Designing a minibinder against a Lachnospiraceae amidase

The target is an N-acetylmuramoyl-L-alanine amidase from Lachnospiraceae, possibly a single domain of it. Enzymes of this class cleave bacterial cell wall peptidoglycan.

Target sequence: MRIDRSYLGNQNTYAENNPKCIVVHNTDNFAAGADARAHARAQHDGNFQNISAHYYVDDGDTAYQAAPHSRGCWHVGINYGGKNLFQQYGNKNSIGVEMCAGRV

The site combines hydrophobic strand residues of the target (I22, V24, Y55, M99) with polar ones such as N26 and D59. The 75-residue starting binder covers it with two helices and a strand that pairs with the backbone of target I22 and V24.

Starting binder: MTEEERLEINERKAERLAELADEIIEELGGDFGFSKEEIREALLRQLLEGSHEPVVVVPRSSKGEESVLASEKRQ

Predicted complex (target, then binder):
Amino acid sequence: MRIDRSYLGNQNTYAENNPKCIVVHNTDNFAAGADARAHARAQHDGNFQNISAHYYVDDGDTAYQAAPHSRGCWHVGINYGGKNLFQQYGNKNSIGVEMCAGRV
Amino acid sequence: MTEEERLEINERKAERLAELADEIIEELGGDFGFSKEEIREALLRQLLEGSHEPVVVVPRSSKGEESVLASEKRQ
């Protein structure tokens, strides 16, 4: 698999991150029909108001990295206080991977 | 789209995600104790069930709690 970094940027990110886990999201969080490249480009271009992820992935052979690991992303939601399943993981200590709905 | 086509797409998605997760794990340097195949199977299950819950991959040093299959609702 290839990682394309053409759309790497700082949009919708925190200035810090201490990655301790990987969180993989199933993509009902994003517009249906948009592929991974389109999502990474949208993030790079500032078209998302309140979300971001480090990687966007679909069924293609290329993952698109949209944020550096050193910056936290807005991917695990405020409803858990920025924390996830174990109360110890949140936006600033994780890597967010978004599985896009893609061409399906 | 047929159910067979949907299954094939979801199998590819799970494989891609597991490949990426494995590369990220190598960069993080943690002991994640799960094989790429275990990660792929957990991801494929979530995709086929239509679950909106995320799959969280944590290092073993998190005291043996579920690393790949651990999830809770984000809403």
């Amino acid at each position: 698999m290839r990682i394309d970094r053409s759309y790497l940027g700082n949009q919708n990110t925190y200035a810090e991150n201490n990655p301790k886990c990987i969180v993989v999201h199933n993509t009902d969080n994003f517009a249906a029909g948009a592929d991974a490249r389109a999502h990474a480009r949208a993030q790079h271009d500032g078209n998302f108001q309140n979300i971001s992820a480090h990687y966007y992935v679909d069924d293609g052979d290329t993952a698109y990295q949209a944020a550096p690991h050193s910056r936290g992303c807005w991917h695990v939601g405020i409803n858990y206080g920025g924390k996830n399943l174990f109360q110890q993981y949140g936006n600033k200590n994780s890597i967010g991977v978004e599985m896009c709905a893609g061409r399906v | 789209m047929t159910e067979e086509e949907r299954l094939e797409i979801n199998e590819r998605k799970a494989e891609r995600l597991a490949e990426l997760a494995d590369e990220i794990i190598e960069e993080l340097g943690g002991d994640f104790g799960f094989s790429k195949e275990e990660i792929r199977e957990a991801l494929l299950r979530q995709l086929l069930e239509g679950s909106h819950e995320p799959v969280v991959v944590v290092p073993r040093s998190s005291k043996g709690e579920e690393s790949v299959l651990a999830s809770e609702k984000r809403q």

All structures and outcomes here are computed predictions, and none comes from an assay. Each variant is compared with the parent, the best design so far. Substitutions are always in the binder.

1. What do A21G and E27K do? In binder helix 1, A21 grazes target I22, and E27 hydrogen-bonds to target H69. Result: The pair is predicted to be deleterious. K27 loses the hydrogen bond and sits near the like charge of target R5. Repulsion may contribute, as may glycine's tendency to loosen a helix.

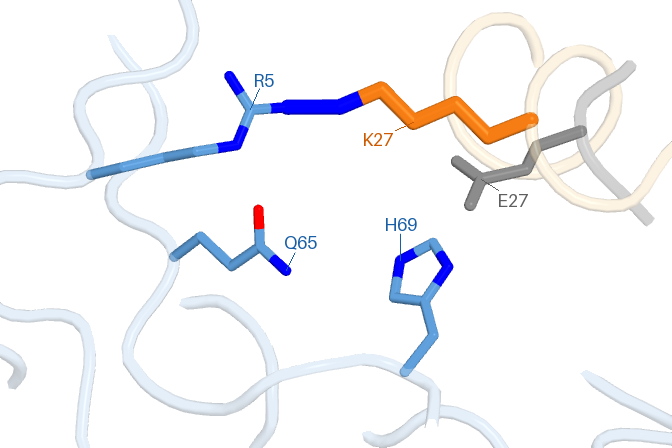
E27K with target R5, Q65 and H69; close-ups show the old side chain in gray, the new one in orange and target residues in blue. Each close-up shows one of several predicted models, with close polar atoms joined by dashes; the text follows the consensus of the predictions, so the two can differ.

2. How do K13Q, R16I and F32P fare? On helix 1, K13 lies against target D59 and M99, while R16 contacts target D59, G60 and D61, hydrogen-bonding to the G60 backbone. Loop residue F32 brushes target K20. Result: The calculation finds the variant neutral. Q13 adds a hydrogen bond to the target C100 backbone, and I16 trades its bond for packing on target M1 and V57. Gains and losses may cancel.

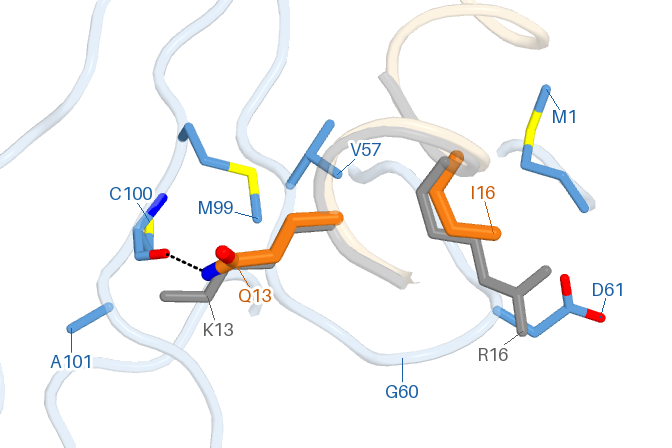
K13Q and R16I with target M1, V57, G60, D61, M99, C100 and A101.

3. What follows from A14E, L17F and E72R? In helix 1, A14 has no stable target contact and L17 rests on target V24, V57 and M99. Loop residue E72 skims target Y80. Result: Predicted binding is essentially unchanged. The binder shifts, F17 meets target M1 and M99, and binder R12 loses its salt bridge to target D59. A new one between binder R16 and target D61 may compensate.

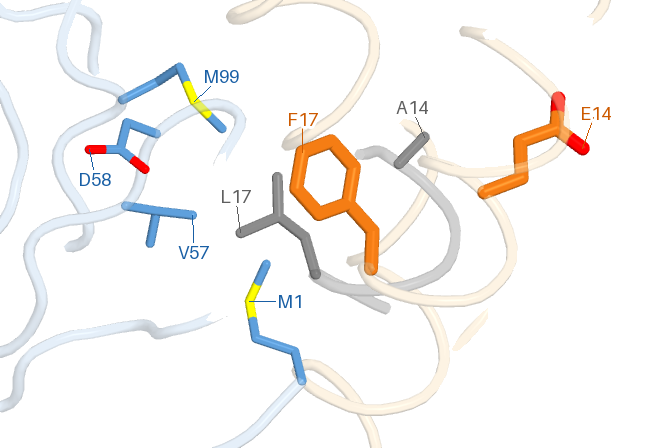
L17F and A14E with target M1, V57, D58 and M99, the old binder overlaid on the new pose.

4. What about R16Y with E72I? R16 bonds to the target G60 backbone, and E72 only grazes target Y80. Result: The modelled interface deteriorates. Y16 contacts target M1 and D61 without that bond, and I72 makes no lasting contact. The pose again shifts and breaks binder R12's salt bridge, this time with no replacement, which may explain the difference.

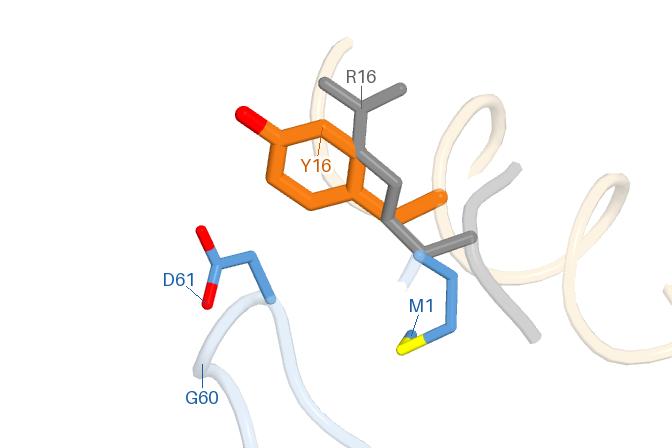
R16Y with target M1, G60 and D61, the old binder overlaid on the new pose.

5. How does A21I combine with F32P? A21 and F32 make only glancing contact with target I22 and K20, respectively. Result: The pair is predicted to boost binding, and both substitutions enter the parent. I21 packs against target I22 and V24, plausibly filling hydrophobic space that alanine leaves open. P32 has no steady target contact, though it could affect the loop's shape.

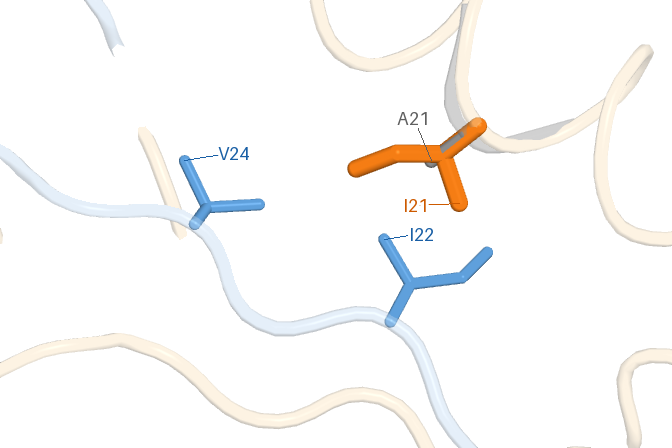
A21I with target I22 and V24.

6. What is the effect of K13W and E19V? K13 now contacts target D59 and M99 and bonds to the target C100 backbone. E19, also in helix 1, rests on target M1. Result: Predicted binding is weaker. W13 spreads over target V57, D58, D59 and M99 but loses the hydrogen bond, and V19 scarcely reaches target M1. Extra aromatic surface apparently does not offset these losses.

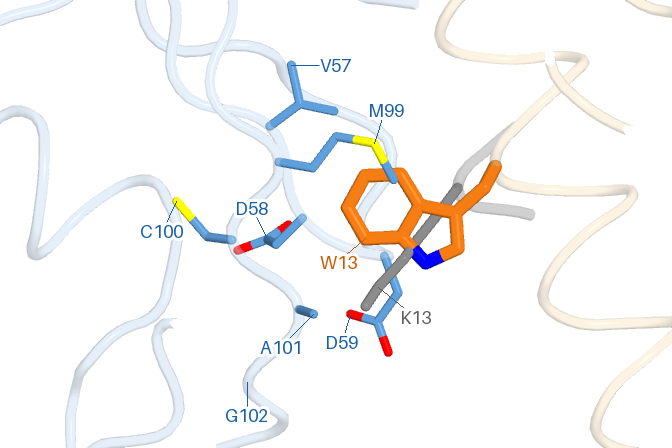
K13W with target V57, D58, D59, M99, C100, A101 and G102.

7. What happens with Q46N and E72A? Q46, in helix 2, brushes target N26, while E72 now lies on target L85 and F86. Result: The modelled interface improves, and both substitutions are carried forward. N46 hydrogen-bonds to target N26, suggesting that the shorter amide is better placed. A72 still meets target F86, and removing a charge from this hydrophobic patch may also help.

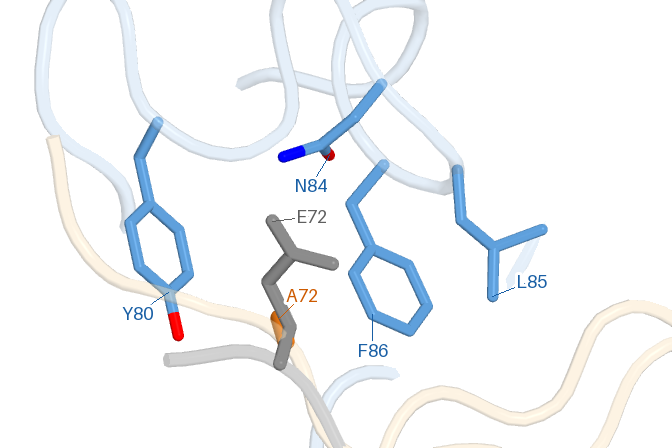
E72A with target Y80, N84, L85 and F86.

8. How does the calculation treat E19M and L28H? In helix 1, E19 contacts target M1 and L28 contacts target P19. Result: The variant is predicted to be neutral. M19 keeps the contact with target M1, while H28 leaves P19 and hydrogen-bonds to target H69. This looks like an even exchange.

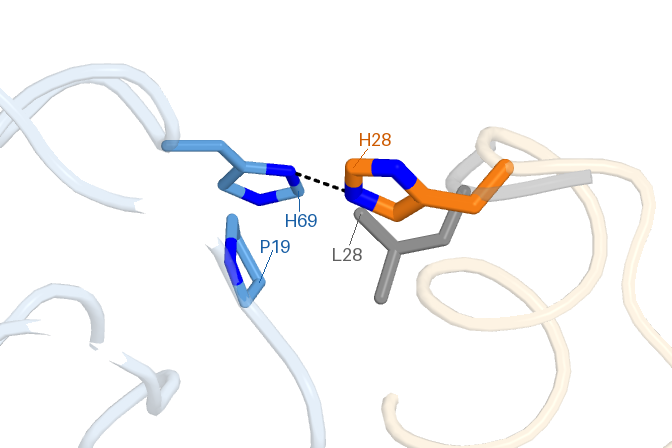
L28H with target P19 and H69.

9. What do L43W and N46Y do to helix 2? L43 sits against target V24, and N46 bonds to target N26. Result: The calculation disfavors the pair. W43 reaches target V24 and M99, but binder L17 loses its hold on target V57 and M99, and Y46 has no stable contact. Crowding and the lost hydrogen bond are both plausible causes.

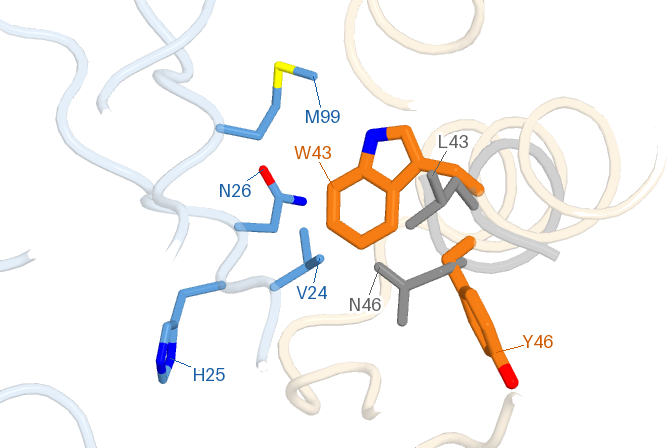
L43W and N46Y with target V24, H25, N26 and M99.

10. How do K13F and E19Y fare? K13 touches target D59 and bonds to the target C100 backbone, while E19 lies on target M1. Result: They are predicted to diminish binding. F13 packs on target V57, D58 and M99 but cannot hydrogen-bond through its side chain. Y19 only skims target M1, and binder R12 loses its salt bridge. As in variant 6, the lost polar contacts probably matter, though position 19 changes both times.

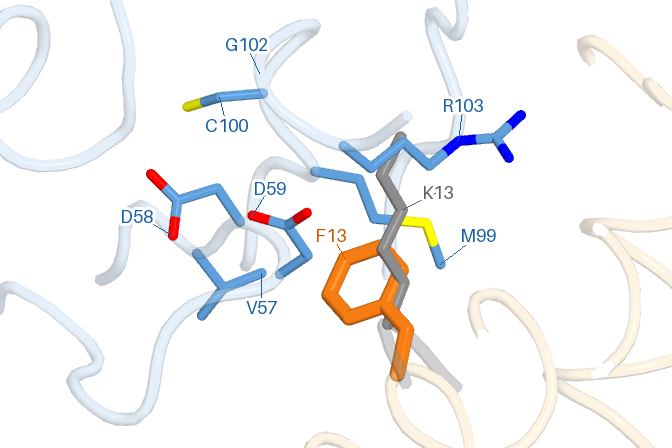
K13F with target V57, D58, D59, M99, C100, G102 and R103.

11. What comes of N46H, V57F and A72Q? N46 bonds to target N26, binder strand residue V57 pairs with the backbone of target I22, and A72 touches target F86. Result: Predicted binding weakens. F57 keeps the pairing and adds contact with target V24, and Q72 bonds to the target N84 backbone. H46, however, loses its bond to target N26, which may outweigh these gains.

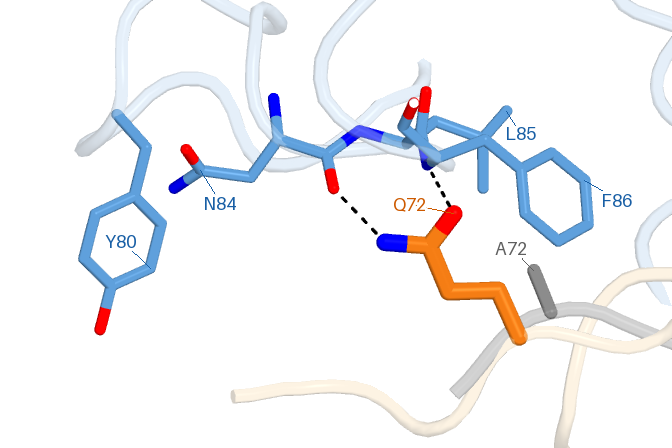
A72Q with target Y80, N84, L85 and F86.

12. What is the effect of L43G, L47I and R74K? In helix 2, L43 contacts target V24 and L47 contacts target M99. Loop residue R74 grazes target Y80. Result: The set is predicted to be beneficial and joins the parent. I47 packs on target N26, M99 and A101, while G43 barely reaches M99 and K74 has no steady contact. Binder K13 gains a bond to the target G102 backbone. Less bulk at 43 may let the helices settle differently, but no substitution is isolated.

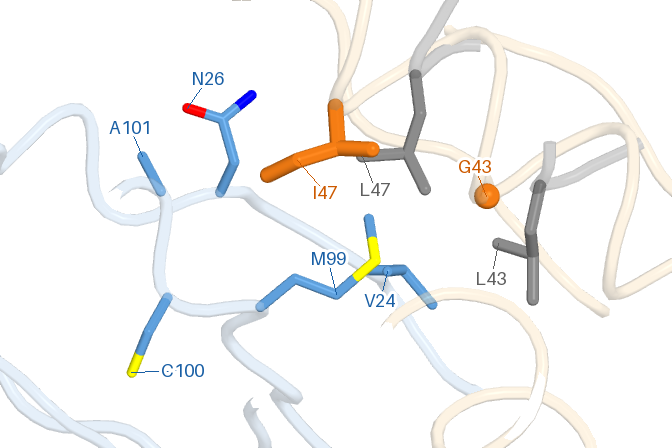
L47I and L43G with target V24, N26, M99, C100 and A101.

13. What follows from N46R and P59I? N46 bonds to target N26 and now touches target M99. P59, just past binder strand 1, brushes target K20 and C21. Result: The modelled interface deteriorates sharply. I59 extends backbone pairing to target K20 and packs on C21 and I22. Yet R46 has no stable contact, and binder S51 also loses its backbone bond to target N26. The losses around N26 probably dominate.

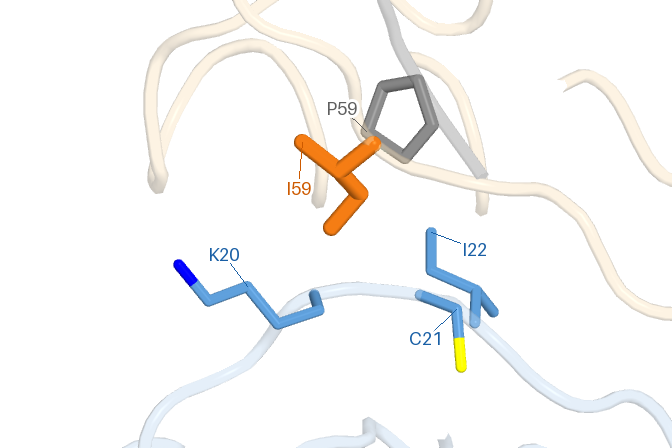
P59I with target K20, C21 and I22.

14. What about L28E with I47W? L28 rests on target P19, and I47 on target N26, M99 and A101. Result: Predicted binding is much weaker. W47 touches the same residues, E28 merely grazes target H69, and binder I24 comes away from target I22 and I95. The larger ring or the new charge may disturb the seating of helix 1.

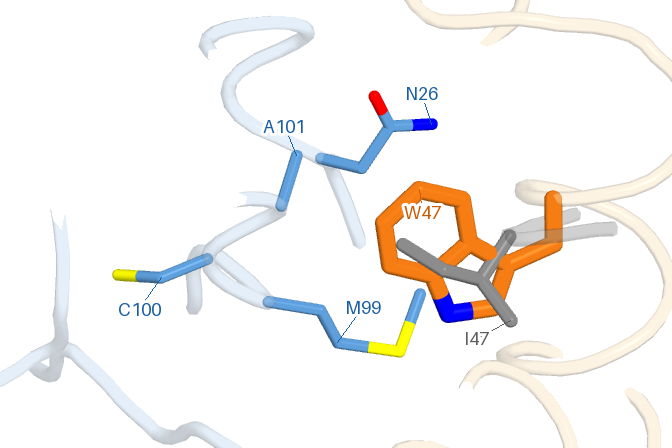
I47W with target N26, M99, C100 and A101.

15. How do I25F and V56T fare? I25, in helix 1, contacts target I22. V56, in strand 1, contacts target C21 and F86. Result: The modelled interface holds about level. Both new residues keep those partners, and T56 adds a hydrogen bond to target Y80. Threonine's valine-like shape probably preserves the fit.

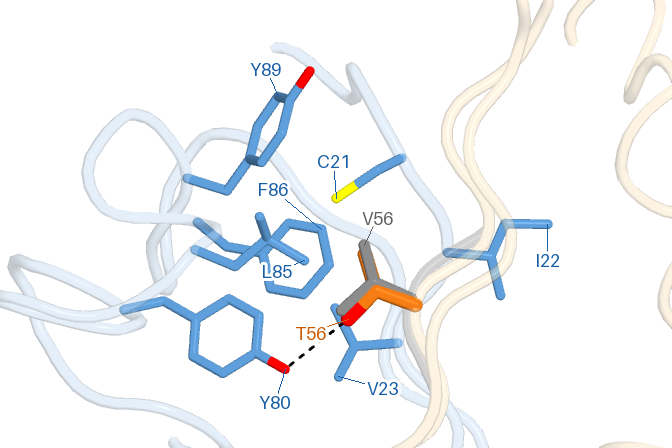
V56T with target C21, I22, V23, Y80, L85, F86 and Y89.

16. What do G43A, S71L and Q75H do? G43 skims target M99, S71 in strand 2 skims target F86, and terminal Q75 brushes target K83, N84 and Q87. Result: The calculation strongly disfavors the set. None of the new residues holds a target contact, and binder K13 loses its bonds to the backbone of target A101 and G102. That distant loss may matter, but the contacts do not reveal which substitution causes it.

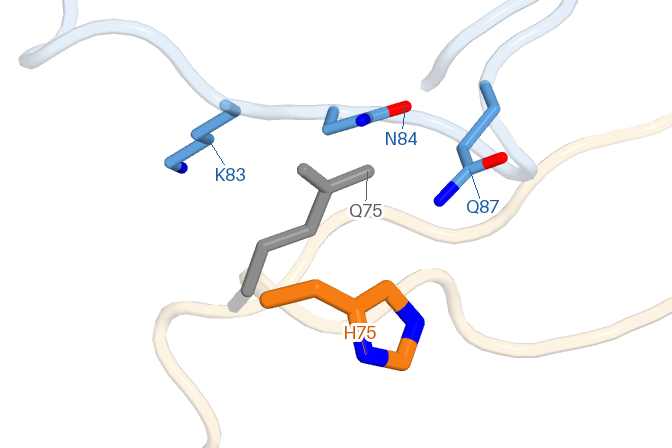
Q75H with target K83, N84 and Q87.

17. What happens with R12L, N46R and I47D? R12, in helix 1, forms a salt bridge with target D59. N46 bonds to target N26, and I47 packs on target N26, M99 and A101. Result: The variant is predicted to be highly deleterious. L12 touches target D59 without the salt bridge, and R46 lies on target H25 and N26 without a hydrogen bond. D47 bonds to N26 but gives up the hydrophobic packing, probably a poor exchange.

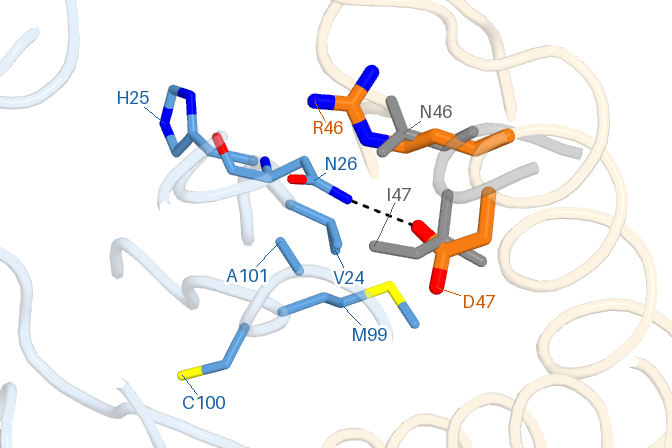
N46R and I47D with target V24, H25, N26, M99, C100 and A101.

18. How does the calculation treat R16S, P54F and Q75E? R16 contacts target M1, D59 and G60, loop residue P54 sits on target V23 and H25, and Q75 grazes target K83, N84 and Q87. Result: They are predicted to diminish binding greatly. S16 still bonds to the target G60 backbone but loses arginine's packing. F54 barely meets target V23 and V24, and E75 has no lasting contact. Reduced packing is a likely cause, along with binder K13's lost bonds to target A101 and G102.

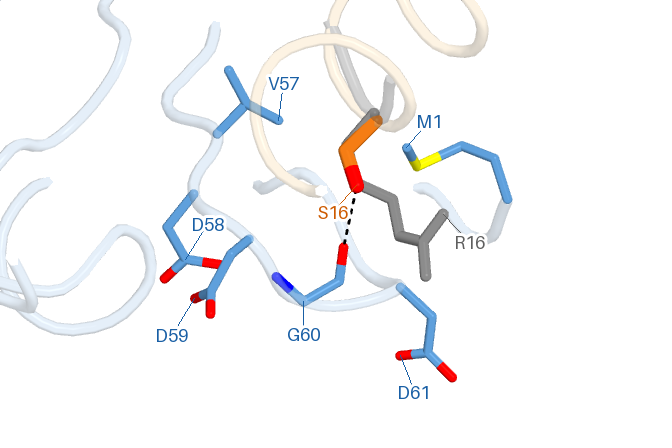
R16S with target M1, V57, D58, D59, G60 and D61.

19. What comes of L17I, I25L and S71A? L17 lies on target V24 and M99, I25 on target I22, and S71 brushes target F86. Result: Predicted binding is far weaker. I17 and L25 keep the same partners, and A71 has none. Binder K13 loses its bonds to target A101 and G102, and binder S51 its bond to target N26. Local contacts do not explain these losses, though altered branching could move helix 1.

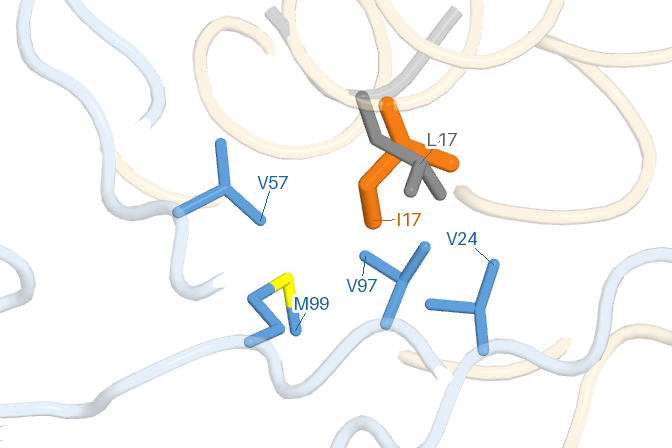
L17I with target V24, V57, V97 and M99.

The best design is variant 12, which carries A21I, F32P, L43G, Q46N, L47I, E72A and R74K. The calculation favors it strongly over the start and models its interface with confidence.

Final binder: MTEEERLEINERKAERLAELIDEIIEELGGDPGFSKEEIREAGLRNILEGSHEPVVVVPRSSKGEESVLASAKKQ

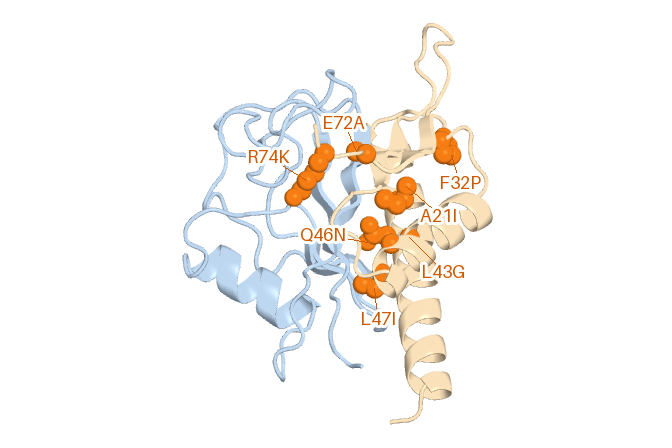
The final complex, with the target in pale blue, the binder in pale orange and side chains that differ from the start as orange spheres.

What does this target want from a binder? Every variant combines substitutions, so preferences at single positions are inferences. The predictions favor a hydrophobic face on helix 1, with binder L17, L20, I21, I24 and I25 covering target I3, I22, V24, Y55, I95 and M99. Alongside it, binder V55 and V57 pair with the backbone of target V24 and I22, while binder P54, V56, V58 and A72 cover target V23, C21, Y89 and F86.

Around this core, the predictions favor well-placed polar groups. Binder R12 pairs with target D59, and a long side chain at 16 reaches the same loop. A flexible hydrogen-bond donor at 13, here lysine, meets the target backbone from C100 to G102. Asparagine at 46 and the backbone of binder S51 engage target N26, with isoleucine at 47 and glycine at 43 as the favored neighbors.

The calculations argue against aromatic rings at binder position 13, larger residues at 46, tryptophan or aspartate at 47, and a positive charge near target R5. Even conservative swaps call for care, and added contacts seldom improve the prediction when the hydrogen bonds to target N26 or the C100 to G102 backbone are lost.